User: My binder covers a patch of helix, strand and loop on the rhamnosyl O-methyltransferase of Diacronema lutheri. What holds it there?

The target: MAMLVLVASVRGLSGPVTRFEGRRFVPYDERSPRSALSSELVDMLNAKKRTNMNWRGVPMLKSPFDACILIELLRELHPATVIELGALAGGSALFIADQLKALSISPSHVYSIDNSVERLHPNALRAQLTHNLSFVPADARDLGAILTDEFMAQLPHPILVLEDAHVNVVGVLQWFDRHLHAGDYVIIEDTVDTQKANAVSHFLSLQPTGKYAVDAHLCDYFGPNACWCPNSFLRRMRD

The starting minibinder: MSVLKRLIELFGEEDGEAAAKELVRNASPADKARSRKYGEMKVEAWQKVLDYDPGGELSEEAQRQYDINMRLLKALAES

Computed backbone of the complex, before any changes:
Amino acid sequence: MAMLVLVASVRGLSGPVTRFEGRRFVPYDERSPRSALSSELVDMLNAKKRTNMNWRGVPMLKSPFDACILIELLRELHPATVIELGALAGGSALFIADQLKALSISPSHVYSIDNSVERLHPNALRAQLTHNLSFVPADARDLGAILTDEFMAQLPHPILVLEDAHVNVVGVLQWFDRHLHAGDYVIIEDTVDTQKANAVSHFLSLQPTGKYAVDAHLCDYFGPNACWCPNSFLRRMRD
Amino acid sequence: MSVLKRLIELFGEEDGEAAAKELVRNASPADKARSRKYGEMKVEAWQKVLDYDPGGELSEEAQRQYDINMRLLKALAES
């Protein structure tokens, strides 16, 4: 088998700690916003994401960098609850539910939230019958009407929140802030966009020092902020 | 517990319809409007599944989910 040769080659080149010797969970204000991804590559991939990116035929607007990083996060975090704001066609929700199943992460459940079901693909919708996945019609401006305090209090941790609706971003983050615990996790999608990054910075400026930290390991997995979520893989560090 | 969550639970139970109708009757106008919109979107979503894959075991459960939400909508309309 070739597996032994491959492992030896990887060990000789990578070393167990040589690529990332810095502190993993870093204050946001200590992080550079720079990305190793060239603007040409970002523009090219953005142009293709809207037409070509899918999971099992269901549109999924996620870069290959972010998809890979998310798989690693799921494996490591072992979330019992995933809450996604912004379902679109449902491809990302199906992707996450498939990864949780493939990784034997159980018990777990994905709640994918959108104010419309018009764009939901039937393959994603029917996965509610075969996976621990629910598409939940709700308004990001009034999450408490559907995701009540009682509902949120009963959810098993760790909780992973993905903010991908781009509506009421600071309000959404403040809502989840009241319900998250130490060890929980927040991804704010598309902070390559300056307006979105400013919303994250503003939200964090309202928080006590040290309550959230940037996961530098994941943000820098392929190089400094080589993802669509520069500095916005956030670990909840304390209650 | 939200009125909507409780309604969905009751309509999913074999003998919960009477309690669900009473809860609907006593619900605020805002809760009724929210529940109606939720039910309409769920009926639309499950109809898409039924149209896409009309046979087999998944079709039976998809139909059950559709019917739960249709019963919700009927109760709201009658209140």

Expert: Mostly the binder's third helix, which lies across the target's Val117, Pro122, Leu125, Leu129 and Pro137. These nonpolar side chains sit beside exposed backbone that can form hydrogen bonds. All structures and binding outcomes here are computed, and none is measured.

User: The binder's Tyr38 rests on the target's Pro137, while its Lys48 touches Leu125 and hydrogen-bonds to the backbone of Val117, Glu118 and Leu120. Does p.Tyr38Arg + p.Lys48Tyr raise, lower or preserve binding?

Expert: It sharply lowers predicted binding, leaving no reliable placement. Tyrosine probably cannot replace lysine's ammonium group, which can reach several backbone carbonyls at once, but either swap could be responsible.

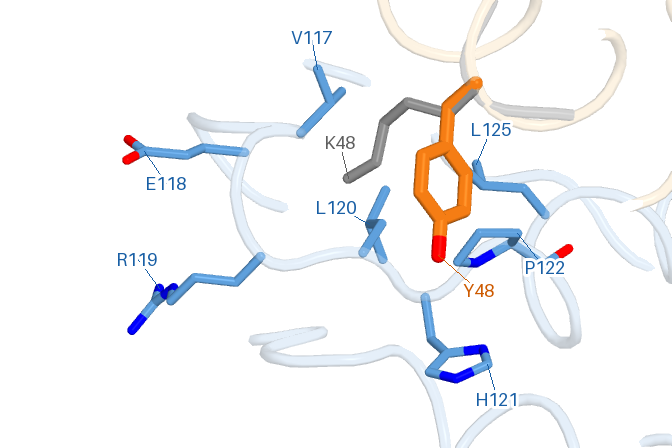
p.Lys48Tyr overlaid on the earlier pose near Val117, Glu118 and Leu120, with the old side chain gray, the new one orange and target residues blue. Each close-up shows one of several predicted models, with close polar atoms joined by dashes; the text goes by what most predictions agree on, which may be fewer bonds.

User: The binder's Ser2 grazes the target's Thr148, Glu44 meets Val117, and Val49 meets Leu125 and Arg126. Would p.Ser2Leu + p.Glu44His + p.Val49His make a stronger or weaker binder?

Expert: Much weaker, in the prediction, and its position becomes uncertain. A polar ring may fit poorly where valine meets Leu125, though that swap is not isolated.

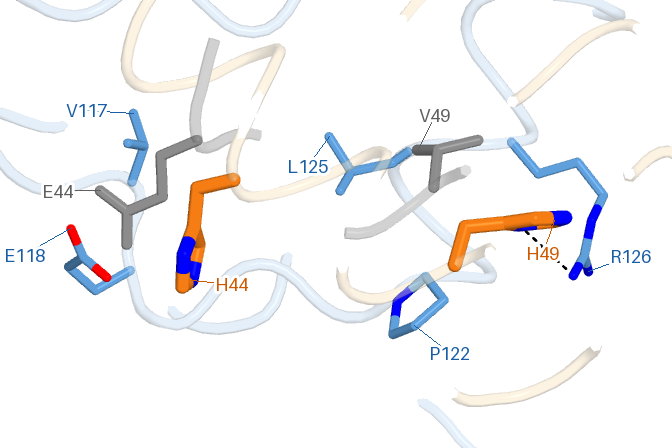
p.Val49His and p.Glu44His with the target's Val117, Leu125 and Arg126.

User: The binder's Leu58 lies against the target's Leu129 and Thr130. Is binding better after p.Leu58Gly?

Expert: Not better; predicted binding is about unchanged. Glycine only brushes Leu129, suggesting that this loop side chain contributes little.

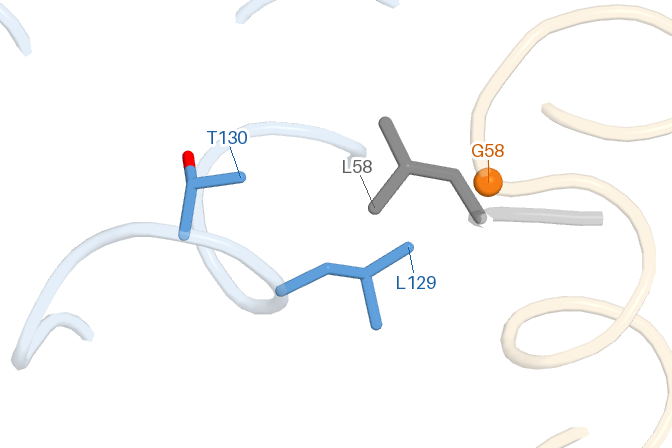
p.Leu58Gly beside the target's Leu129 and Thr130.

User: Rate p.Lys48Ala + p.Val49Ile + p.Ala62Lys. The binder's Lys48 bonds to the target's backbone, Val49 meets Leu125 and Arg126, and Ala62 skims Leu129.

Expert: Very harmful, most likely, with no dependable pose predicted. Alanine cannot make lysine's side-chain hydrogen bonds, a plausible cause, although the other swaps add bulk that may also matter.

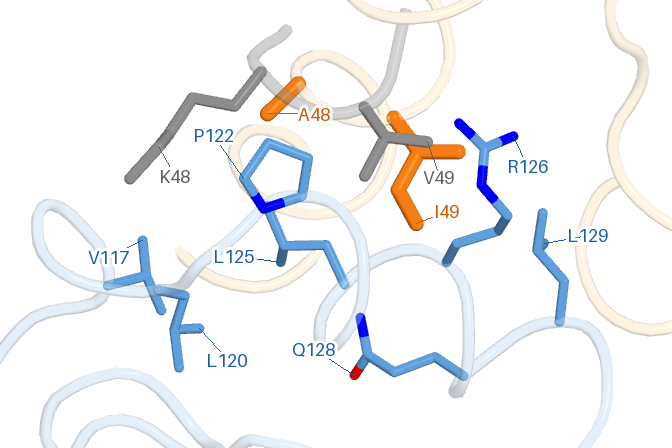
p.Lys48Ala and p.Val49Ile near the target's Val117, Leu120, Leu125 and Arg126.

User: Is p.Ser2Asn likely to strengthen binding? The binder's serine hardly reaches the target's Thr148.

Expert: No, it is predicted to be neutral. Asparagine grazes Thr148, Glu150 and Phe151, apparently too lightly to matter. The starting design remains the running best.

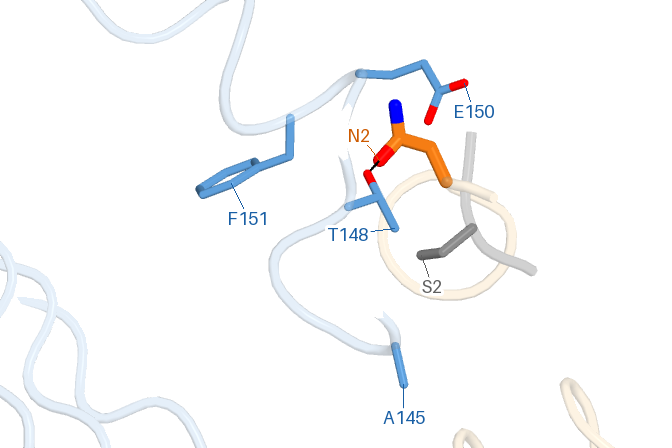
p.Ser2Asn near the target's Thr148, Glu150 and Phe151.

User: The binder's Leu4 brushes the target's Ile146, Lys5 brushes Phe151 and Gln154, and Tyr52 covers Pro122 and Asn123. Does p.Leu4Ile + p.Lys5Leu + p.Tyr52Arg raise, lower or preserve binding?

Expert: It greatly lowers predicted binding, and no convincing complex emerges. Aromatic rings stack well on proline, so losing Tyr52 is a reasonable suspect, but the three effects cannot be separated.

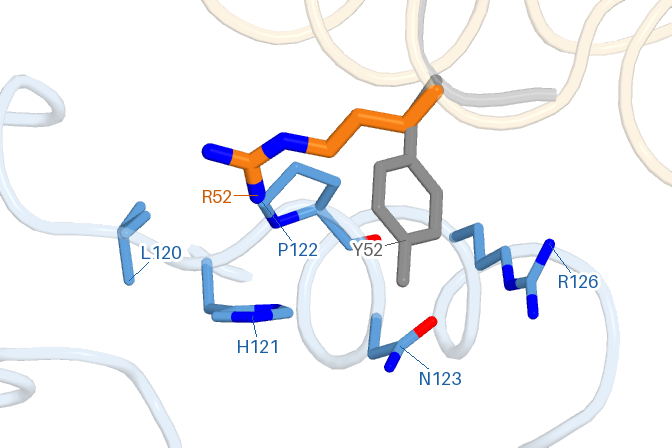
p.Tyr52Arg overlaid on the earlier pose by the target's Pro122, Asn123 and Arg126.

User: Would p.Lys48Leu + p.Val49Leu + p.Leu58Pro be stronger or weaker? The old binder residues meet the target's backbone around Glu118, its Leu125 and Arg126, and its Leu129 and Thr130, respectively.

Expert: Far weaker, as modelled, again without a trustworthy pose. Leucine's side chain offers the backbone no hydrogen bonds. Crowding at 49 or a loop stiffened by proline could also contribute.

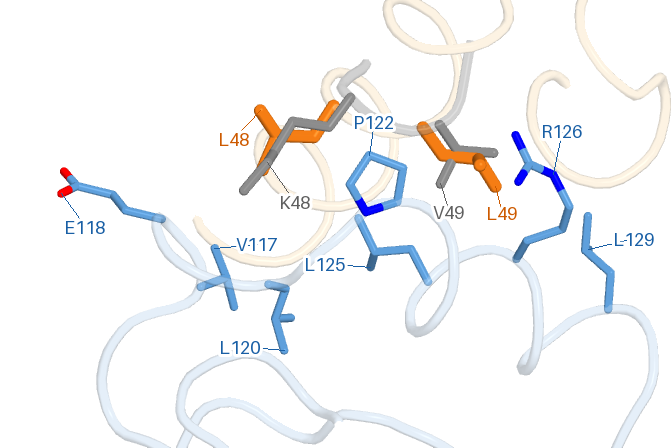
p.Lys48Leu and p.Val49Leu with the target's Val117, Glu118, Leu120 and Leu125.

User: The binder's Lys5 makes only glancing contact with the target's Phe151 and Gln154. Is binding better after p.Lys5Tyr?

Expert: Yes, predicted binding is far better, and this becomes the running best. Tyr5 settles on the target's Val136. The binder's Ser2 also gains Ile146, while its Tyr38 meets Ala138 and hydrogen-bonds to the backbone of Asp139. The ring may help seat the first helix, with the benefit spread over several contacts.

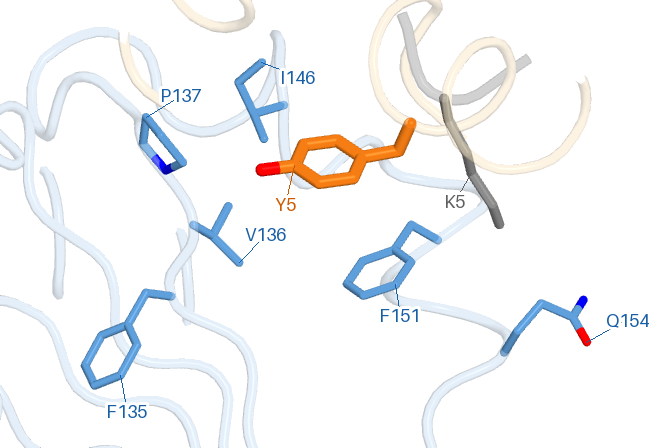
p.Lys5Tyr among the target's Val136, Ile146, Phe151 and Gln154.

User: Rate p.Lys37Arg + p.Met41Phe + p.Ala62Thr. The binder's Lys37 has no stable partner, Met41 now lies on the target's Asn115, Val117 and Pro137, and Ala62 skims Leu129.

Expert: Beneficial, by the prediction, and all three carry forward. Arg37 reaches Pro137 and Ile146, Phe41 spans Ser116, Val117, Phe135, Val136 and Pro137, and Thr62 still only skims Leu129. The binder's Tyr5 moves from Val136 to Phe151, and its Arg34 gains a hydrogen bond to the backbone of Ala145. Phenylalanine's broad face plausibly suits this largely nonpolar patch, but no swap earns sole credit.

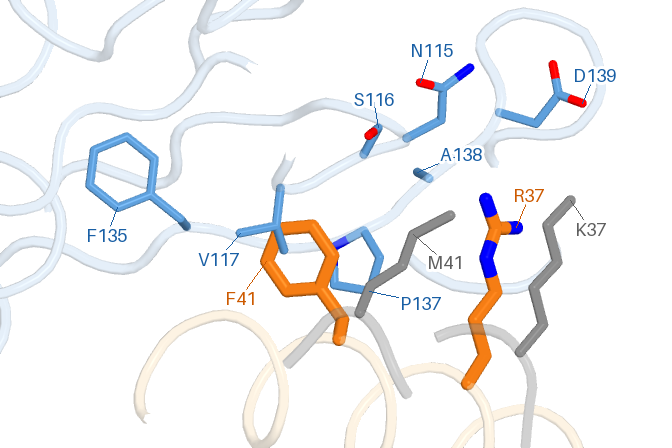
p.Met41Phe and p.Lys37Arg by the target's Ser116, Val117, Phe135 and Pro137.

User: The binder's Met1 now touches the target's Ile146 and Phe151, and Ala45 sits against Val117 and Leu125. Is p.Met1Lys + p.Ala45Val likely to strengthen binding?

Expert: No, it is predicted to weaken it greatly. The binder shifts, putting Val45 on the target's Ala67, Cys68 and Phe95. Lys1 has no lasting contact, and the binder's Arg37 leaves Pro137. Branched valine may be too large for alanine's space, though losing methionine's packing could matter too.

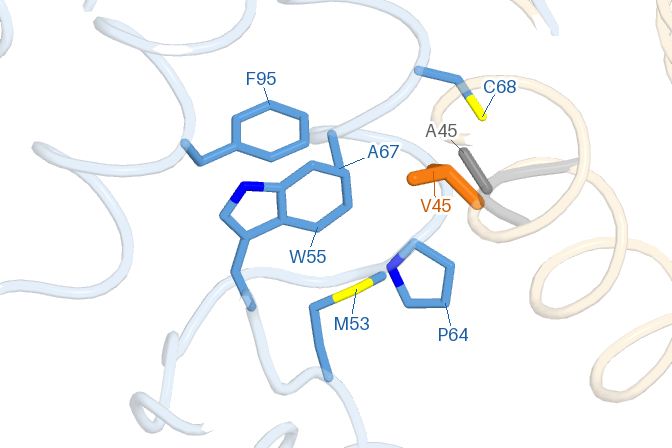
p.Ala45Val near the target's Ala67, Cys68 and Phe95, with the earlier binder overlaid on this design's pose.

User: In the running best, Leu58 contacts the target's Arg126 and Leu129. Does p.Leu58Glu raise, lower or preserve binding?

Expert: It roughly preserves predicted binding. Glutamate touches Leu129 but forms no salt bridge with Arg126. As with glycine, the position seems tolerant, and leucine stays.

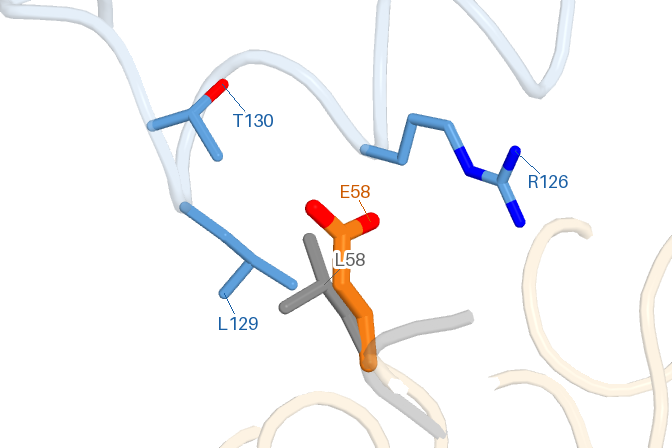
p.Leu58Glu with the target's Arg126, Leu129 and Thr130.

User: The binder's Gly39 has no regular target contact, and Glu61 leans on the target's Leu129. Would p.Gly39Leu + p.Glu61Gln be stronger or weaker?

Expert: Stronger, as computed, giving a new running best. Leu39 still has no steady partner and Gln61 keeps Leu129, so their contacts don't explain the gain. Replacing glycine may steady the helix. Elsewhere, the binder's Ser2 gains Glu150, Phe151 and a backbone hydrogen bond to Gln154, while its Phe41 loses Val136 and its Asp53 loses a salt bridge to Arg126.

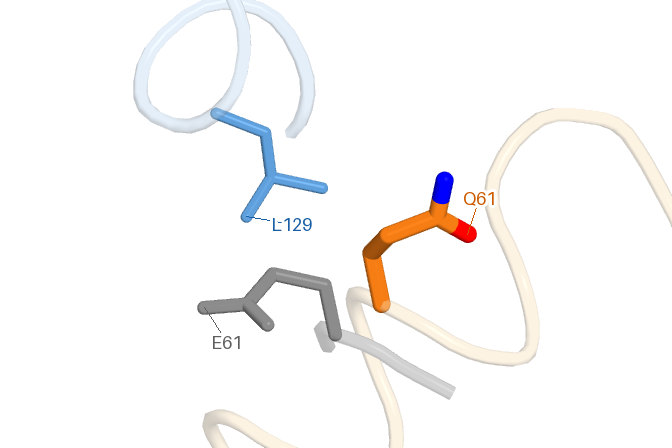
p.Glu61Gln beside the target's Leu129.

User: The binder's Leu4 now rests on the target's Phe151, Lys48 bonds to the backbone and touches Pro122 and Leu125, and Thr62 grazes Leu129. Is binding better after p.Leu4Tyr + p.Lys48Met + p.Thr62Ser?

Expert: No, it is predicted to be much worse. Tyr4 meets Val136 and Ile146, Ser62 grazes Arg126 and Leu129, and the binder's Ser2 loses Phe151 and Gln154. Met48 lies against Val117 and Leu125 without the hydrogen bonds. That suggests lysine's charged tip matters more than its length, although other swaps again accompany its loss.

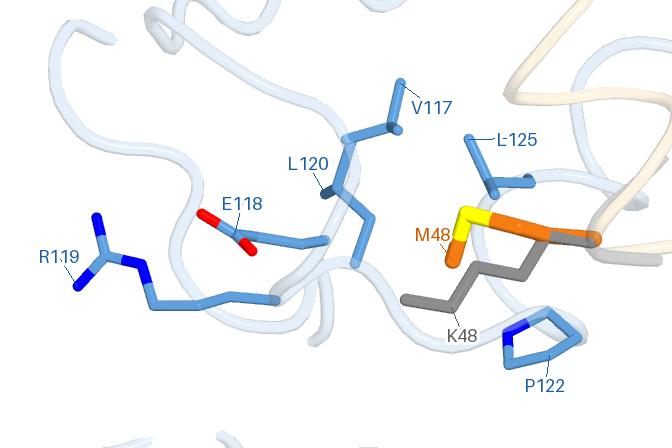
p.Lys48Met near the target's Val117, Glu118, Leu120 and Leu125.

User: Rate p.Tyr38Phe, where the binder's tyrosine lies on the target's Pro137.

Expert: Neutral, most likely, in the prediction. Phenylalanine keeps that contact, so the hydroxyl appears dispensable. The binder's Ile8 loses Phe151 and its Lys48 loses Pro122 at no evident cost. Tyrosine stays.

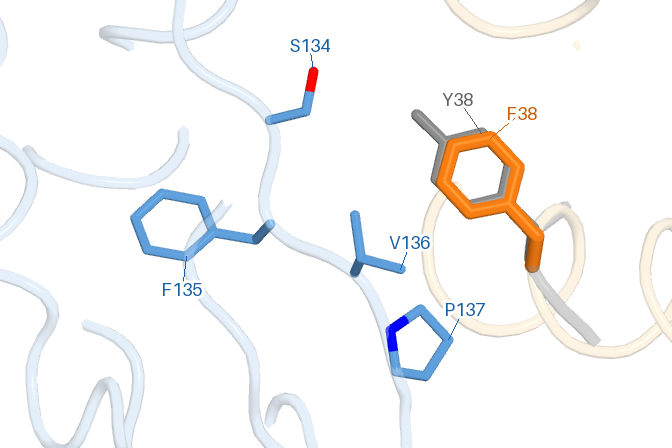
p.Tyr38Phe by the target's Phe135, Val136 and Pro137.

User: The binder's Tyr5 now contacts the target's Phe151, Gln154 and Leu155, while Arg37 touches Pro137 and bonds to the backbone of Asn115. Is p.Tyr5Lys + p.Arg37Lys likely to strengthen binding?

Expert: No, predicted binding stays about level, so neither is kept. Lys5 reaches the same partners, and Lys37 retains Pro137 without the hydrogen bond. Despite tyrosine's large earlier benefit, lysine's long hydrocarbon stem seems to suffice here, perhaps because the intervening swaps support the pose.

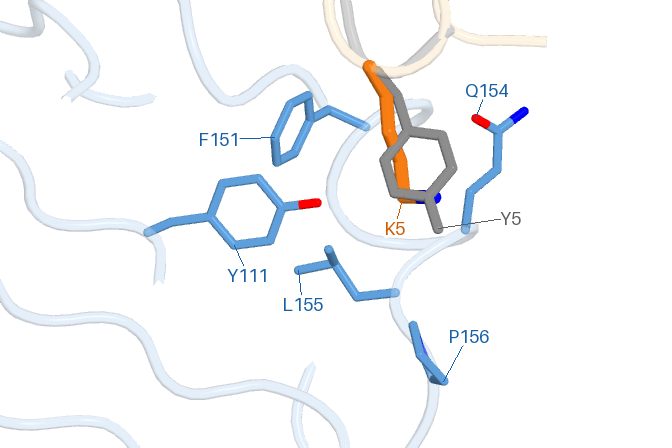
p.Tyr5Lys against the target's Phe151, Gln154 and Leu155.

User: The binder's Lys42 hydrogen-bonds to the target's Gln128, Glu44 touches Val117, and Leu58 meets Arg126 and Leu129. Does p.Lys42Arg + p.Glu44Asp + p.Leu58Met raise, lower or preserve binding?

Expert: It preserves predicted binding, and the running best stands. Arg42 only brushes Gln128, Asp44 keeps Val117, and Met58 lies on Leu129 and Thr130. The binder's Tyr38 gains Val136 while its Ala45 loses Val117, among other shifts. These swaps largely conserve chemistry, which may be why they are tolerated.

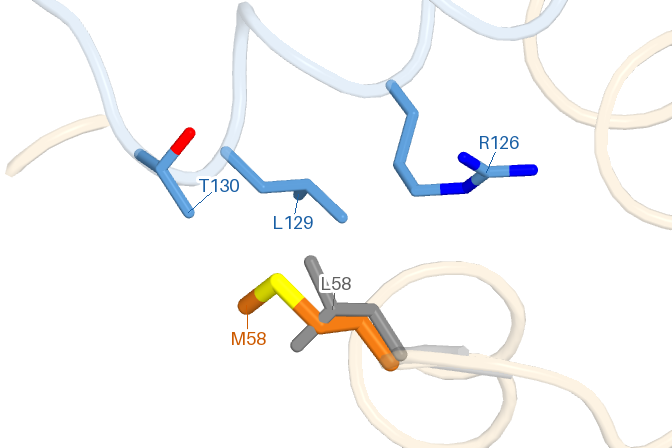
p.Leu58Met with the target's Arg126, Leu129 and Thr130.

User: Which design is best overall?

Expert: The one carrying p.Lys5Tyr + p.Lys37Arg + p.Gly39Leu + p.Met41Phe + p.Glu61Gln + p.Ala62Thr. Its predicted binding is far better than the start's, with a confidently modelled interface.

Its sequence: MSVLYRLIELFGEEDGEAAAKELVRNASPADKARSRRYLEFKVEAWQKVLDYDPGGELSEQTQRQYDINMRLLKALAES

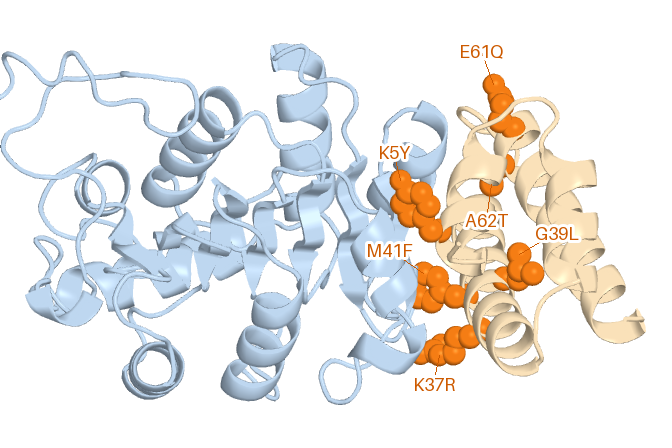
The final complex, with the target pale blue, the binder pale orange and side chains that differ from the start as orange spheres.

User: What does this target want from a binder?

Expert: The predictions favor a helix with lysine at 48 bonding to the target's backbone at Val117, Glu118 and Leu120. Around it, they favor small Ala45 against Val117 and Leu125, compact Val49 against Leu125, and aromatic Tyr52 on Pro122. Replacing any of these is best avoided: every such design fares far worse computationally, though always with other swaps present.

The best design also lays rings at 38 and 41 over the target's Pro137, and Trp46 against Gln128 and Leu129, although Trp46 is never varied. Its first helix covers the target's Phe151, where position 5 suits a large side chain: tyrosine helps early, and lysine serves later. Leucine at 39 with glutamine at 61 is favored as a pair. Position 58 accepts glycine, glutamate or methionine without predicted gain, and the salt bridge to the target's Arg126 appears expendable.